# Designing a nanobody against a Malvaceae gibberellin regulated protein

A tryptophan, set in a loop between lysines, is the most distinctive residue of this site on a gibberellin regulated protein from Malvaceae. The rest of the site includes a helical patch and a C-terminal loop bearing an arginine and a tyrosine.

Target sequence: MVEAEKKDCASKCAFRCSKSWKPKMCNKTCNTCCQRCNDGCVPPGPTANRDVCTCYAQMKTHGNRYKCP

Starting nanobody: QVQLVESGGSLVQPGGSLRLSCAASGRTDSLDSIGWFRQAPGKEREFVAAIELFVQTINYADSAKGRFTLSRDNTKNTVYLQMNSLKPDDTAVYYCAASVKESDIRRVEDYAYWGQGTQVTVSS

Backbone model:
């Protein structure tokens, strides 16, 4: 069963990625990040500051750049 | 396979403002970052500002912070550099550049595609 918080990841990520130049990849990665974090937090909208979502914001790539859009 | 076209360079007085545009075309879905560099006569090309397209993080050189704003058009493959409070030291050819792989967005060497440049001259 998908919990309500994890079900909300799809909606939150659709809004976060609505102005992305790479919308398919943005949605995929955003959902992975949202589900990996217990709080299910996604910055609210395409221009929101990532720092409102601490767990989401702290994930990094091998190149030490932000992982989550 | 990516073309970058800059526009908006002009002669302005100190304290003035300009908005530079960079229109990207071709296989823009392969790009990692788009940024602005500048080169003054007798100097090396230097980083001004760039955006990481996937995560939408914007980085500024220290000389640009507080005066320049990078933005993008959500309906076009266009990036803008709004330059305010211009000083004679900002006089340079401004280049738009794009990279295709995750790397250091401040490094000239990491950018594969370059525009032709647009001249900005700040003079009284």
């Amino acid at each position: 069963m998908v919990e309500a918080e994890k079900k909300d990841c799809a909606s939150k990520c659709a809004f976060r990625c609505s102005k992305s130049w790479k919308p398919k990849m943005c949605n995929k990665t955003c959902n992975t990040c949202c589900q990996r974090c217990n709080d299910g937090c996604v910055p609210p909208g395409p221009t929101a500051n990532r720092d409102v979502c601490t767990c989401y914001a702290q994930m990094k790539t091998h190149g030490n750049r932000y992982k989550c859009p | 396979q990516v073309q970058l076209v800059e526009s908006g360079g002009s002669l302005v007085q100190p304290g003035g403002s300009l908005r530079l545009s960079c229109a990207a075309s071709g296989r823009t879905d392969s790009l990692d970052s788009i940024g602005w560099f500048r080169q003054a006569p007798g100097k090396e090309r230097e980083f001004v500002a760039a955006i990481e397209l996937f995560v939408q993080t914007i980085n500024y050189a220290d000389s640009a912070k507080g005066r320049f704003t990078l933005s993008r058009d959500n309906t076009k493959n266009t990036v803008y550099l709004q330059m305010n409070s211009l000083k004679p030291d900002d006089t340079a050819v401004y280049y738009c550049a794009a990279s295709v792989k995750e790397s250091d967005i401040r490094r000239v060497e990491d950018y594969a595609y370059w525009g032709q440049g647009t001249q900005v001259t700040v003079s009284s």

All structures and outcomes here are predicted by a model, and none is measured. Residues are numbered sequentially along each chain, not by an antibody scheme.

At the start, the target's Trp21 is surrounded by the binder's Ile34, Leu53 and framework residues Arg72, Asn77 and Val79. The target's Arg65 forms salt bridges with binder Asp32, Glu52 and Glu102. In CDR2, Phe54 covers the helical patch, while Val55 and Thr57 lie against the target's Tyr66. Each step makes substitutions in the running best and is compared with it.

## Around Trp21 and Arg65

Step 1, I34M/L53N, is predicted to weaken binding. Ile34 in CDR1 and Leu53 in CDR2 both rest against the target's Trp21, and the variant cannot be placed with confidence. A polar asparagine and a flexible methionine plausibly make a poorer seat for the indole ring, though their effects cannot be separated.

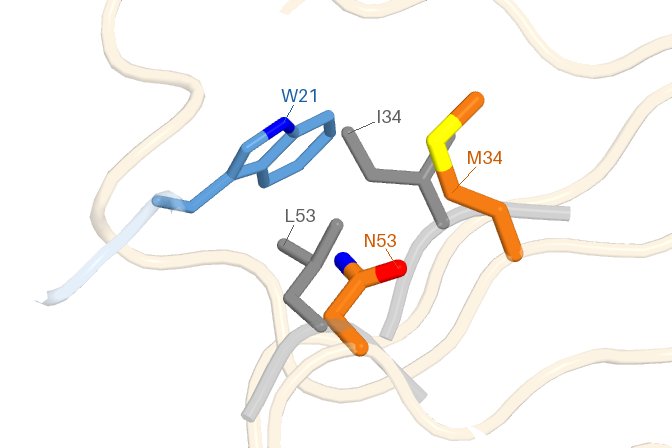
L53N and I34M beside Trp21, with old side chains in gray, new ones in orange and target residues in blue. Throughout, dashed lines are the polar contacts of just the one model drawn; the discussion ignores those that don't recur across predictions.

Step 2 tries L31F in CDR1, and predicted affinity is about the same. Either residue hydrogen-bonds to the target's Lys22 through the backbone, which probably explains why the side chain matters little. The starting design remains the running best.

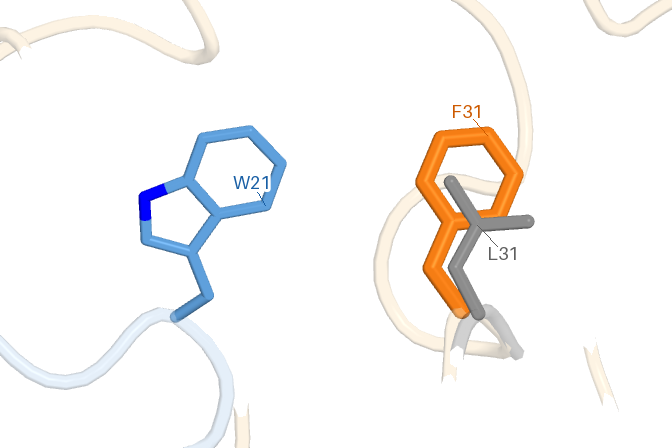
L31F, shown with the target's Trp21.

In step 3, D32R is expected to reduce affinity. Asp32 in CDR1 forms a salt bridge with the target's Arg65, and the substitution reverses its charge. The model finds no reliable pose, so repulsion between the arginines is a reasonable inference only.

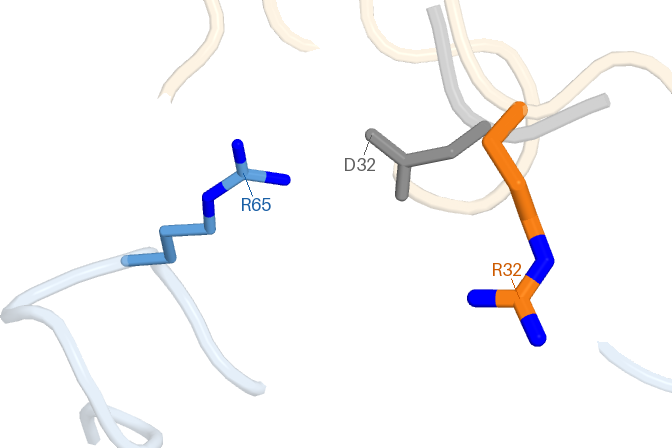
D32R near the target's Arg65.

With E52L/L53W in step 4, predicted affinity decreases. In CDR2, Glu52 lies along the target's Arg65 and pairs with its charge, while Leu53 meets Trp21. The variant's placement is uncertain. Removing the carboxylate could be costly, as could crowding Trp21 with another indole.

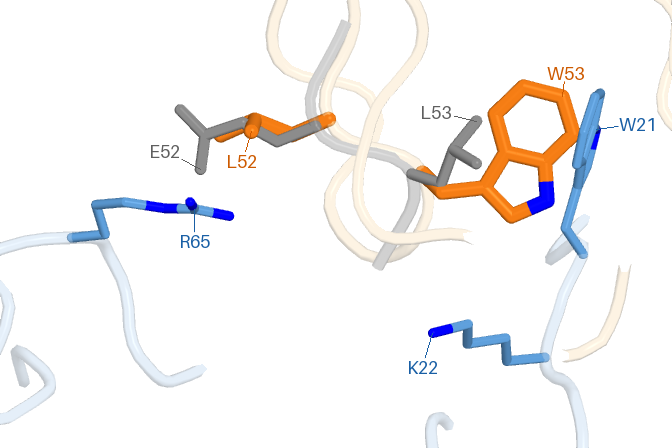
E52L/L53W laid onto the earlier design's pose, with the target's Trp21, Lys22 and Arg65.

## Lys22, Tyr66 and the CDR3 contacts

Step 5, D29S/T57Y, leaves predicted binding essentially unchanged. The binder's Asp29 in CDR1 only grazes the target's Lys22, whereas Ser29 makes a backbone hydrogen bond to it. Tyr57 in CDR2 sits against Tyr66, as threonine does. Elsewhere, binder Phe54 loses the target's Pro69 and Val79 loses Trp21, so gains and losses may cancel.

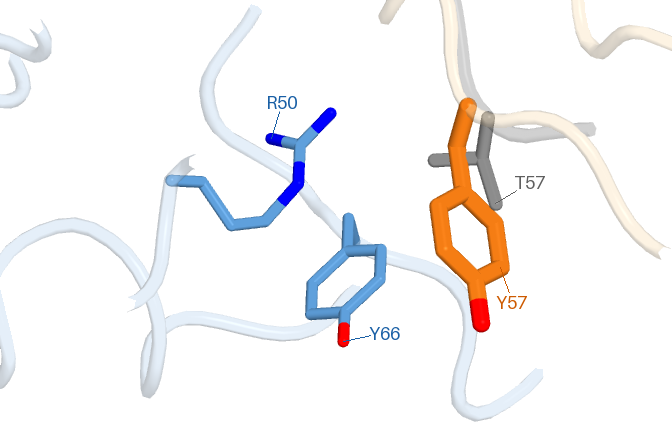
T57Y with the target's Arg50 and Tyr66.

For I105W in step 6, the prediction is no real change in affinity. Ile105 in CDR3 just brushes the target's Arg65, and tryptophan makes no lasting contact at all. The position seems too peripheral for extra bulk to help.

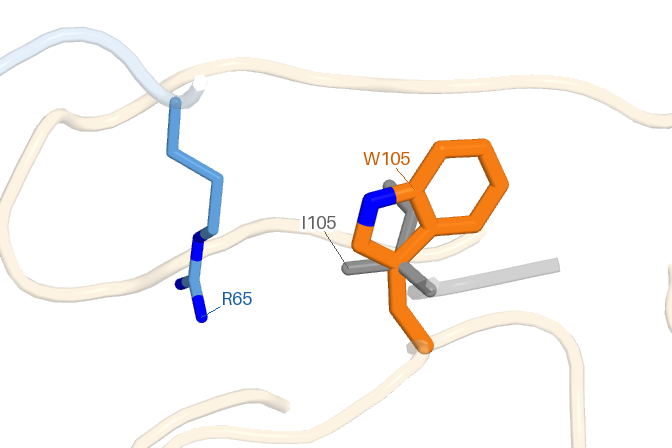
I105W and the target's Arg65.

Step 7 pairs E52Q/S103T and is predicted to bind more weakly. Glu52 supplies a salt bridge to the target's Arg65, and Ser103 in CDR3 a backbone hydrogen bond. No dependable pose emerges for the variant. Glutamine keeps the shape of glutamate without its charge, so, with step 4, suspicion falls on the lost acid, although neither step isolates it.

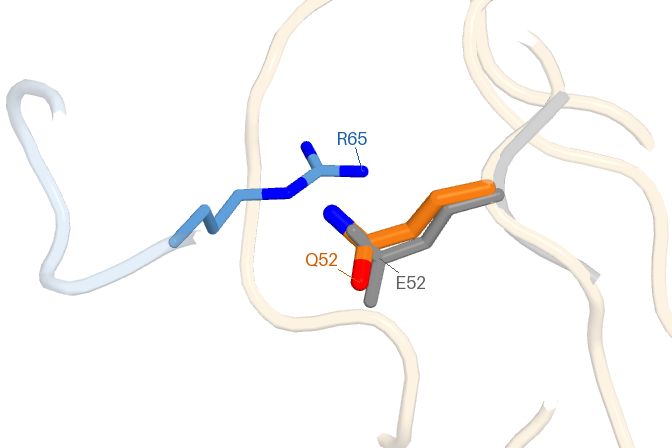
E52Q beside the target's Arg65.

Step 8, E102Q, has little effect on predicted affinity. Glu102 in CDR3 hydrogen-bonds to the target's Thr61, lies against Thr61 and Arg65, and forms a salt bridge with the latter. Glutamine only skims Arg65. Binder Glu52 also loses its packing with Arg65, and Arg72 its contacts with Lys19 and Trp21. These losses do not explain the neutral result, but this charge appears dispensable.

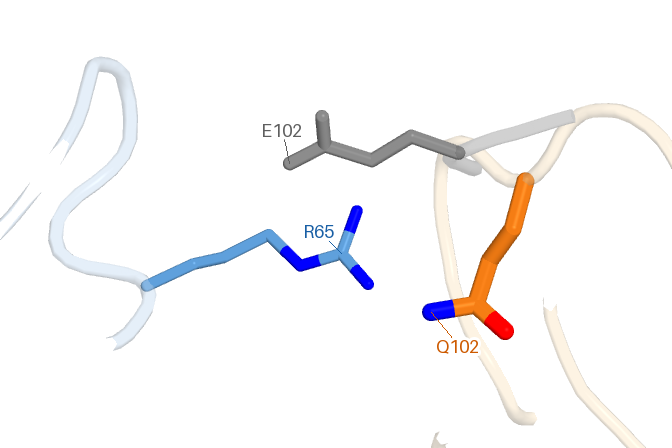
E102Q with the target's Arg65, the old binder laid onto the new pose.

S103A, in step 9, is also predicted to bind about as well as the running best. The backbone hydrogen bond from Ser103 to the target's Arg65 gives way to a marginal contact. A small residue without the hydroxyl seems acceptable here.

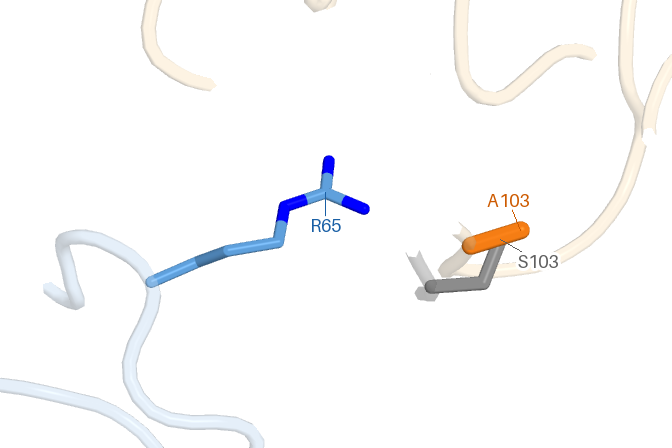
S103A next to the target's Arg65.

In step 10, T57F/E102D leaves expected affinity where it is. Phe57 keeps the contact with the target's Tyr66 and adds Arg50. The shorter Asp102 holds the Arg65 salt bridge but no longer reaches Thr61.

Elsewhere, binder Val55 gains the target's Cys68, and Gln56 hydrogen-bonds to the Pro46 backbone. Against this, Glu52 loses packing with Arg65, Arg72 its bond to Lys19, and Val79 its contact with Trp21. The exchange looks even, and the starting design is still the running best.

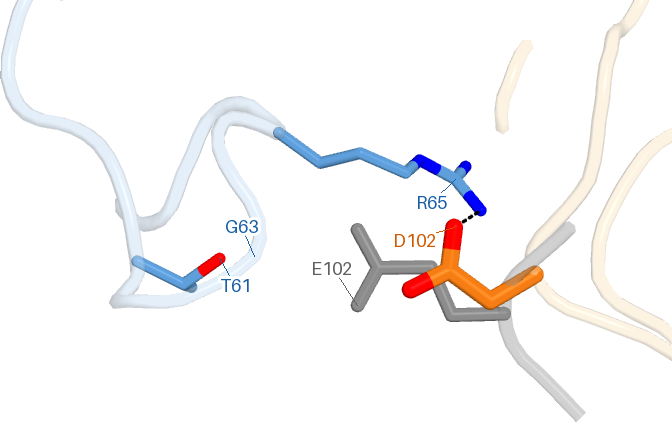
E102D with the target's Thr61, Gly63 and Arg65.

## CDR2 and the neighbours of Trp21

Step 11, V55T/Q56E, is predicted to strengthen binding. Thr55 keeps valine's backbone hydrogen bond to the target's Arg50 and its contact with Tyr66, but gives up Pro69. Gln56 lightly touches the target's Arg16 and Pro46, and Glu56 only Pro46. The contacts do not account for the gain. An added negative charge may suit this basic target, but neither substitution is tested alone. Both enter the running best.

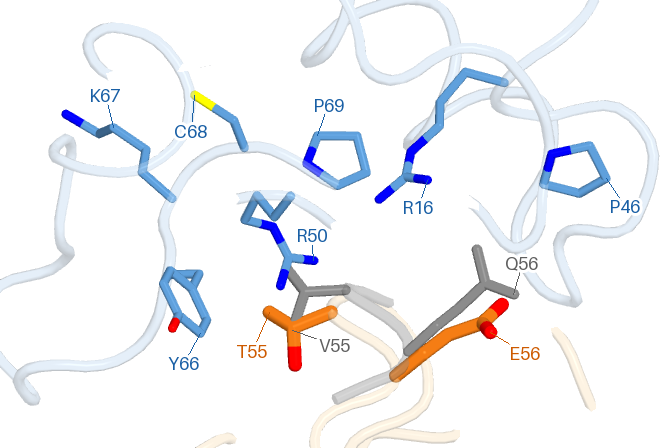
V55T/Q56E with target residues including Arg16, Pro46, Arg50, Tyr66 and Pro69.

Step 12 makes I34Y, and predicted affinity decreases. Tyr34 still meets the target's Trp21, but the binder's framework Asn77 no longer does. The larger ring may disturb the way the tryptophan sits among its neighbours, suggesting that a compact aliphatic residue fits better.

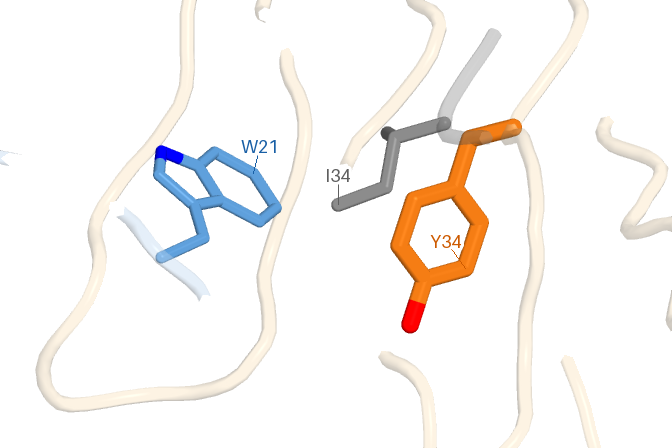
I34Y against the target's Trp21.

T57V, in step 13, is expected to enhance affinity. In the current running best, Thr57 has only glancing contact with the target's Arg50 and Tyr66, whereas valine settles against Tyr66. Exchanging a hydroxyl for a methyl keeps the shape and probably offers the ring a better nonpolar partner. Val57 is carried forward.

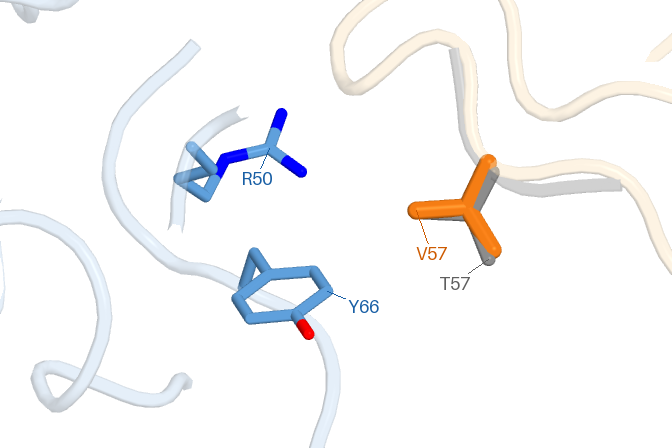
T57V with the target's Arg50 and Tyr66.

Step 14 revisits L31F on this new background, and predicted binding again stays level. The backbone hydrogen bond to the target's Lys22 persists, and the phenyl ring adds no contact. Leu31 stays.

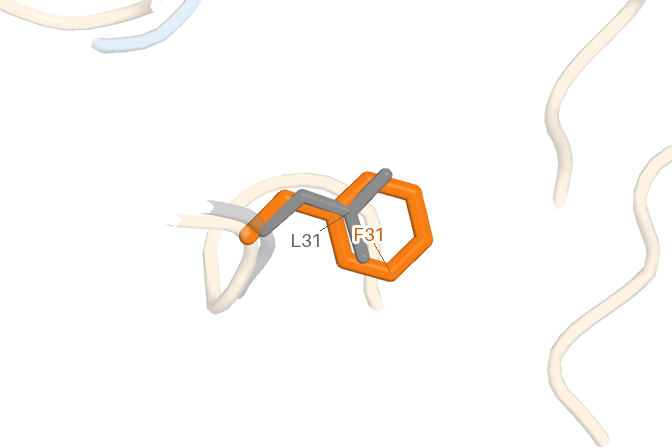
L31F, with no target residue close enough to be drawn.

## The helical patch and the C-terminal loop

With S30A/F54I in step 15, affinity is predicted to hold steady. Position 30 in CDR1 only brushes the target's Lys22 with either residue. Phe54 now spans the target's Lys22, Met25, Thr29 and Pro69, and isoleucine retains just Lys22 and Met25. Binder Leu53 gains Lys22 and Glu102 gains packing with Thr61, while Thr55 loses Tyr66. An aromatic ring at 54 appears unnecessary, but the pair is not kept.

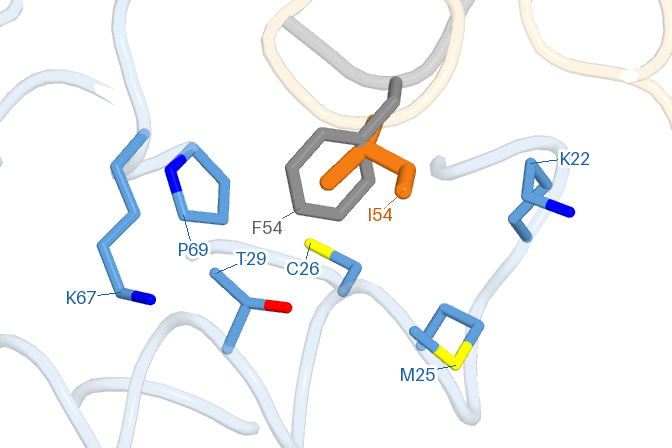
F54I with target residues including Lys22, Met25, Cys26, Thr29 and Pro69.

Step 16, D29Y/T55N, is predicted to weaken binding greatly. The binder's Tyr29 keeps the backbone hydrogen bond to the target's Lys22 that Asp29 now makes, and adds contact with Trp21 and Pro23. Asn55, like threonine, bonds to Arg50 through its backbone and touches Tyr66. Nothing in these contacts explains the drop. Bulk beside Trp21 or the loss of branching at 55 might contribute.

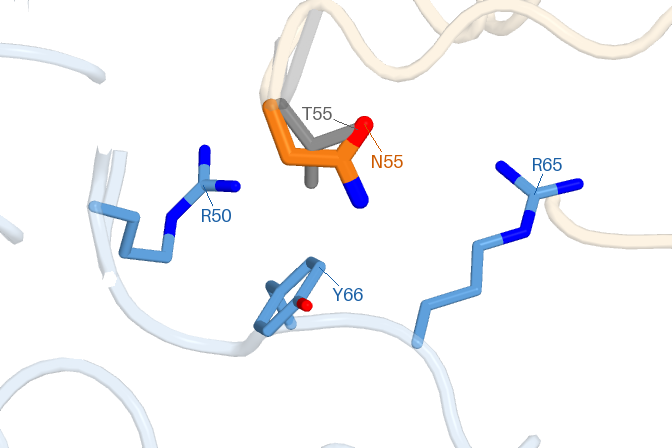
T55N with the target's Arg50, Arg65 and Tyr66.

Step 17 combines I34Y/E102D, and predicted affinity decreases sharply. Unlike isoleucine, Tyr34 here has no stable contact with the target. Asp102 keeps the Arg65 salt bridge but loses the hydrogen bond to Thr61. The binder's framework lets go as well: Arg72 and Asn74 lose Lys19, and Val79 loses Trp21, which Glu56 now touches. Step 12 makes tyrosine the likelier cause, though aspartate may add to the loss.

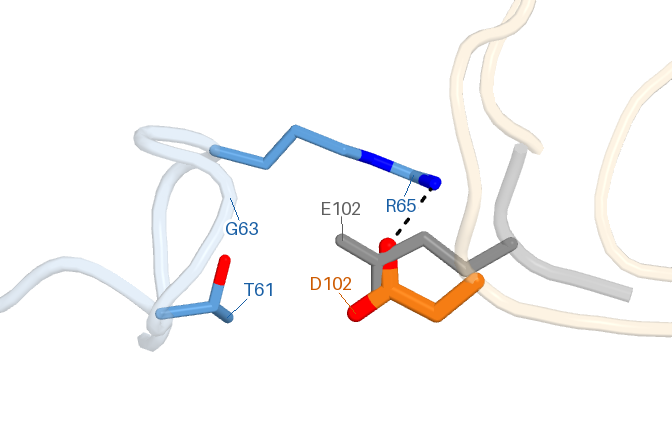
E102D shown with the target's Thr61, Gly63 and Arg65.

In step 18, V57L/S103L is expected to reduce affinity substantially. Leu57 lies against the target's Tyr66 as valine does, while Leu103 loses serine's backbone hydrogen bond to Arg65 and finds no steady partner. Since alanine is tolerated at 103 without that bond, leucine's bulk is a more plausible problem there. A poorer fit at 57 cannot be excluded.

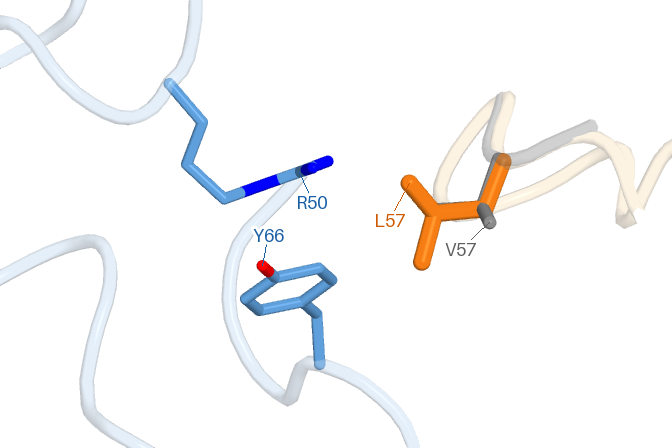
V57L with the target's Arg50 and Tyr66.

Step 19, F54L, is predicted to bind more tightly. Leucine keeps the target's Met25 and Pro69, gives up Lys22 and Thr29, and reaches Cys26. Binder Glu102 also gains packing with Thr61. Leucine may fit this nonpolar patch more closely than a flat ring does, while reaching Cys26 and Pro69, which isoleucine misses in step 15. Leu54 joins the running best.

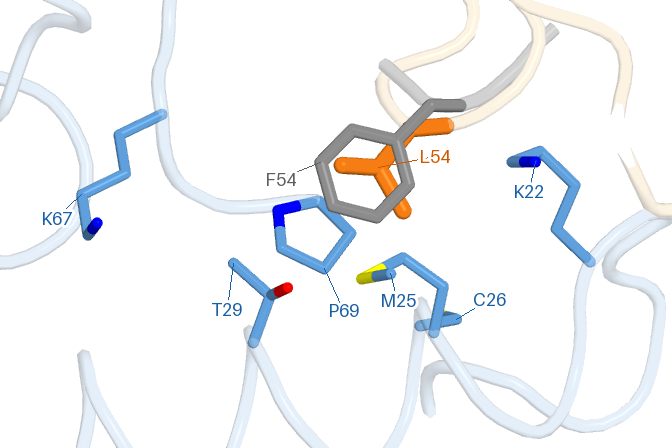
F54L with target residues including Lys22, Met25, Cys26, Thr29 and Pro69.

## The assembled interface

The best design overall carries F54L/V55T/Q56E/T57V, all in CDR2. It is predicted to bind far more tightly than the starting nanobody, and its interface is modelled with confidence.

Final nanobody: QVQLVESGGSLVQPGGSLRLSCAASGRTDSLDSIGWFRQAPGKEREFVAAIELLTEVINYADSAKGRFTLSRDNTKNTVYLQMNSLKPDDTAVYYCAASVKESDIRRVEDYAYWGQGTQVTVSS

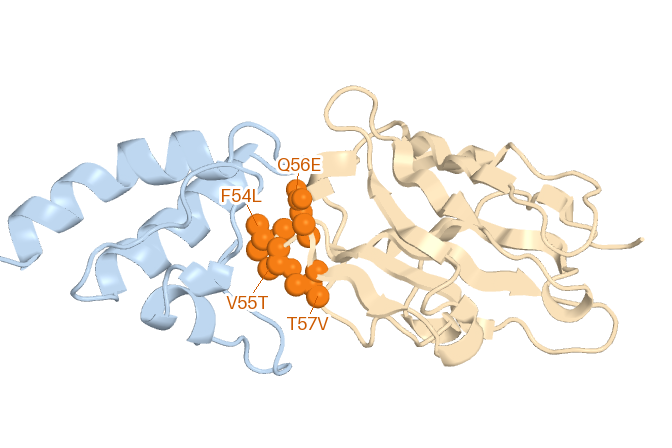
The whole final complex, with the target in pale blue, the binder in pale orange and side chains that differ from the start as orange spheres.

## What the site favors

Around the target's Trp21, the predictions favor keeping the binder's aliphatic Ile34 and Leu53, supported by framework Arg72, Asn77 and Val79. Tyrosine at 34 is disfavored, as are both pairs that replace Leu53. Nearby, binder positions 29 and 31 hold the target's Lys22 through the backbone, and a ring at 31 adds nothing.

Facing the target's Arg65, they favor acids at binder positions 32 and 52, although the evidence for 52 comes only from paired substitutions. A positive charge at 32 is best avoided. Glu102 also pairs with Arg65 and reaches Thr61 and Gly63, but tolerates glutamine. Position 103 appears to suit a small residue such as serine or alanine.

In CDR2, the predictions favor modest side chains that fit closely: leucine at 54 against the target's Met25, Cys26 and Pro69, and valine at 57 against Tyr66. Thr55, bonded to Arg50 through its backbone, is favored together with Glu56. The pairs D29Y/T55N, I34Y/E102D and V57L/S103L bring the largest predicted losses, and no added aromatic ring tried here comes with a predicted gain.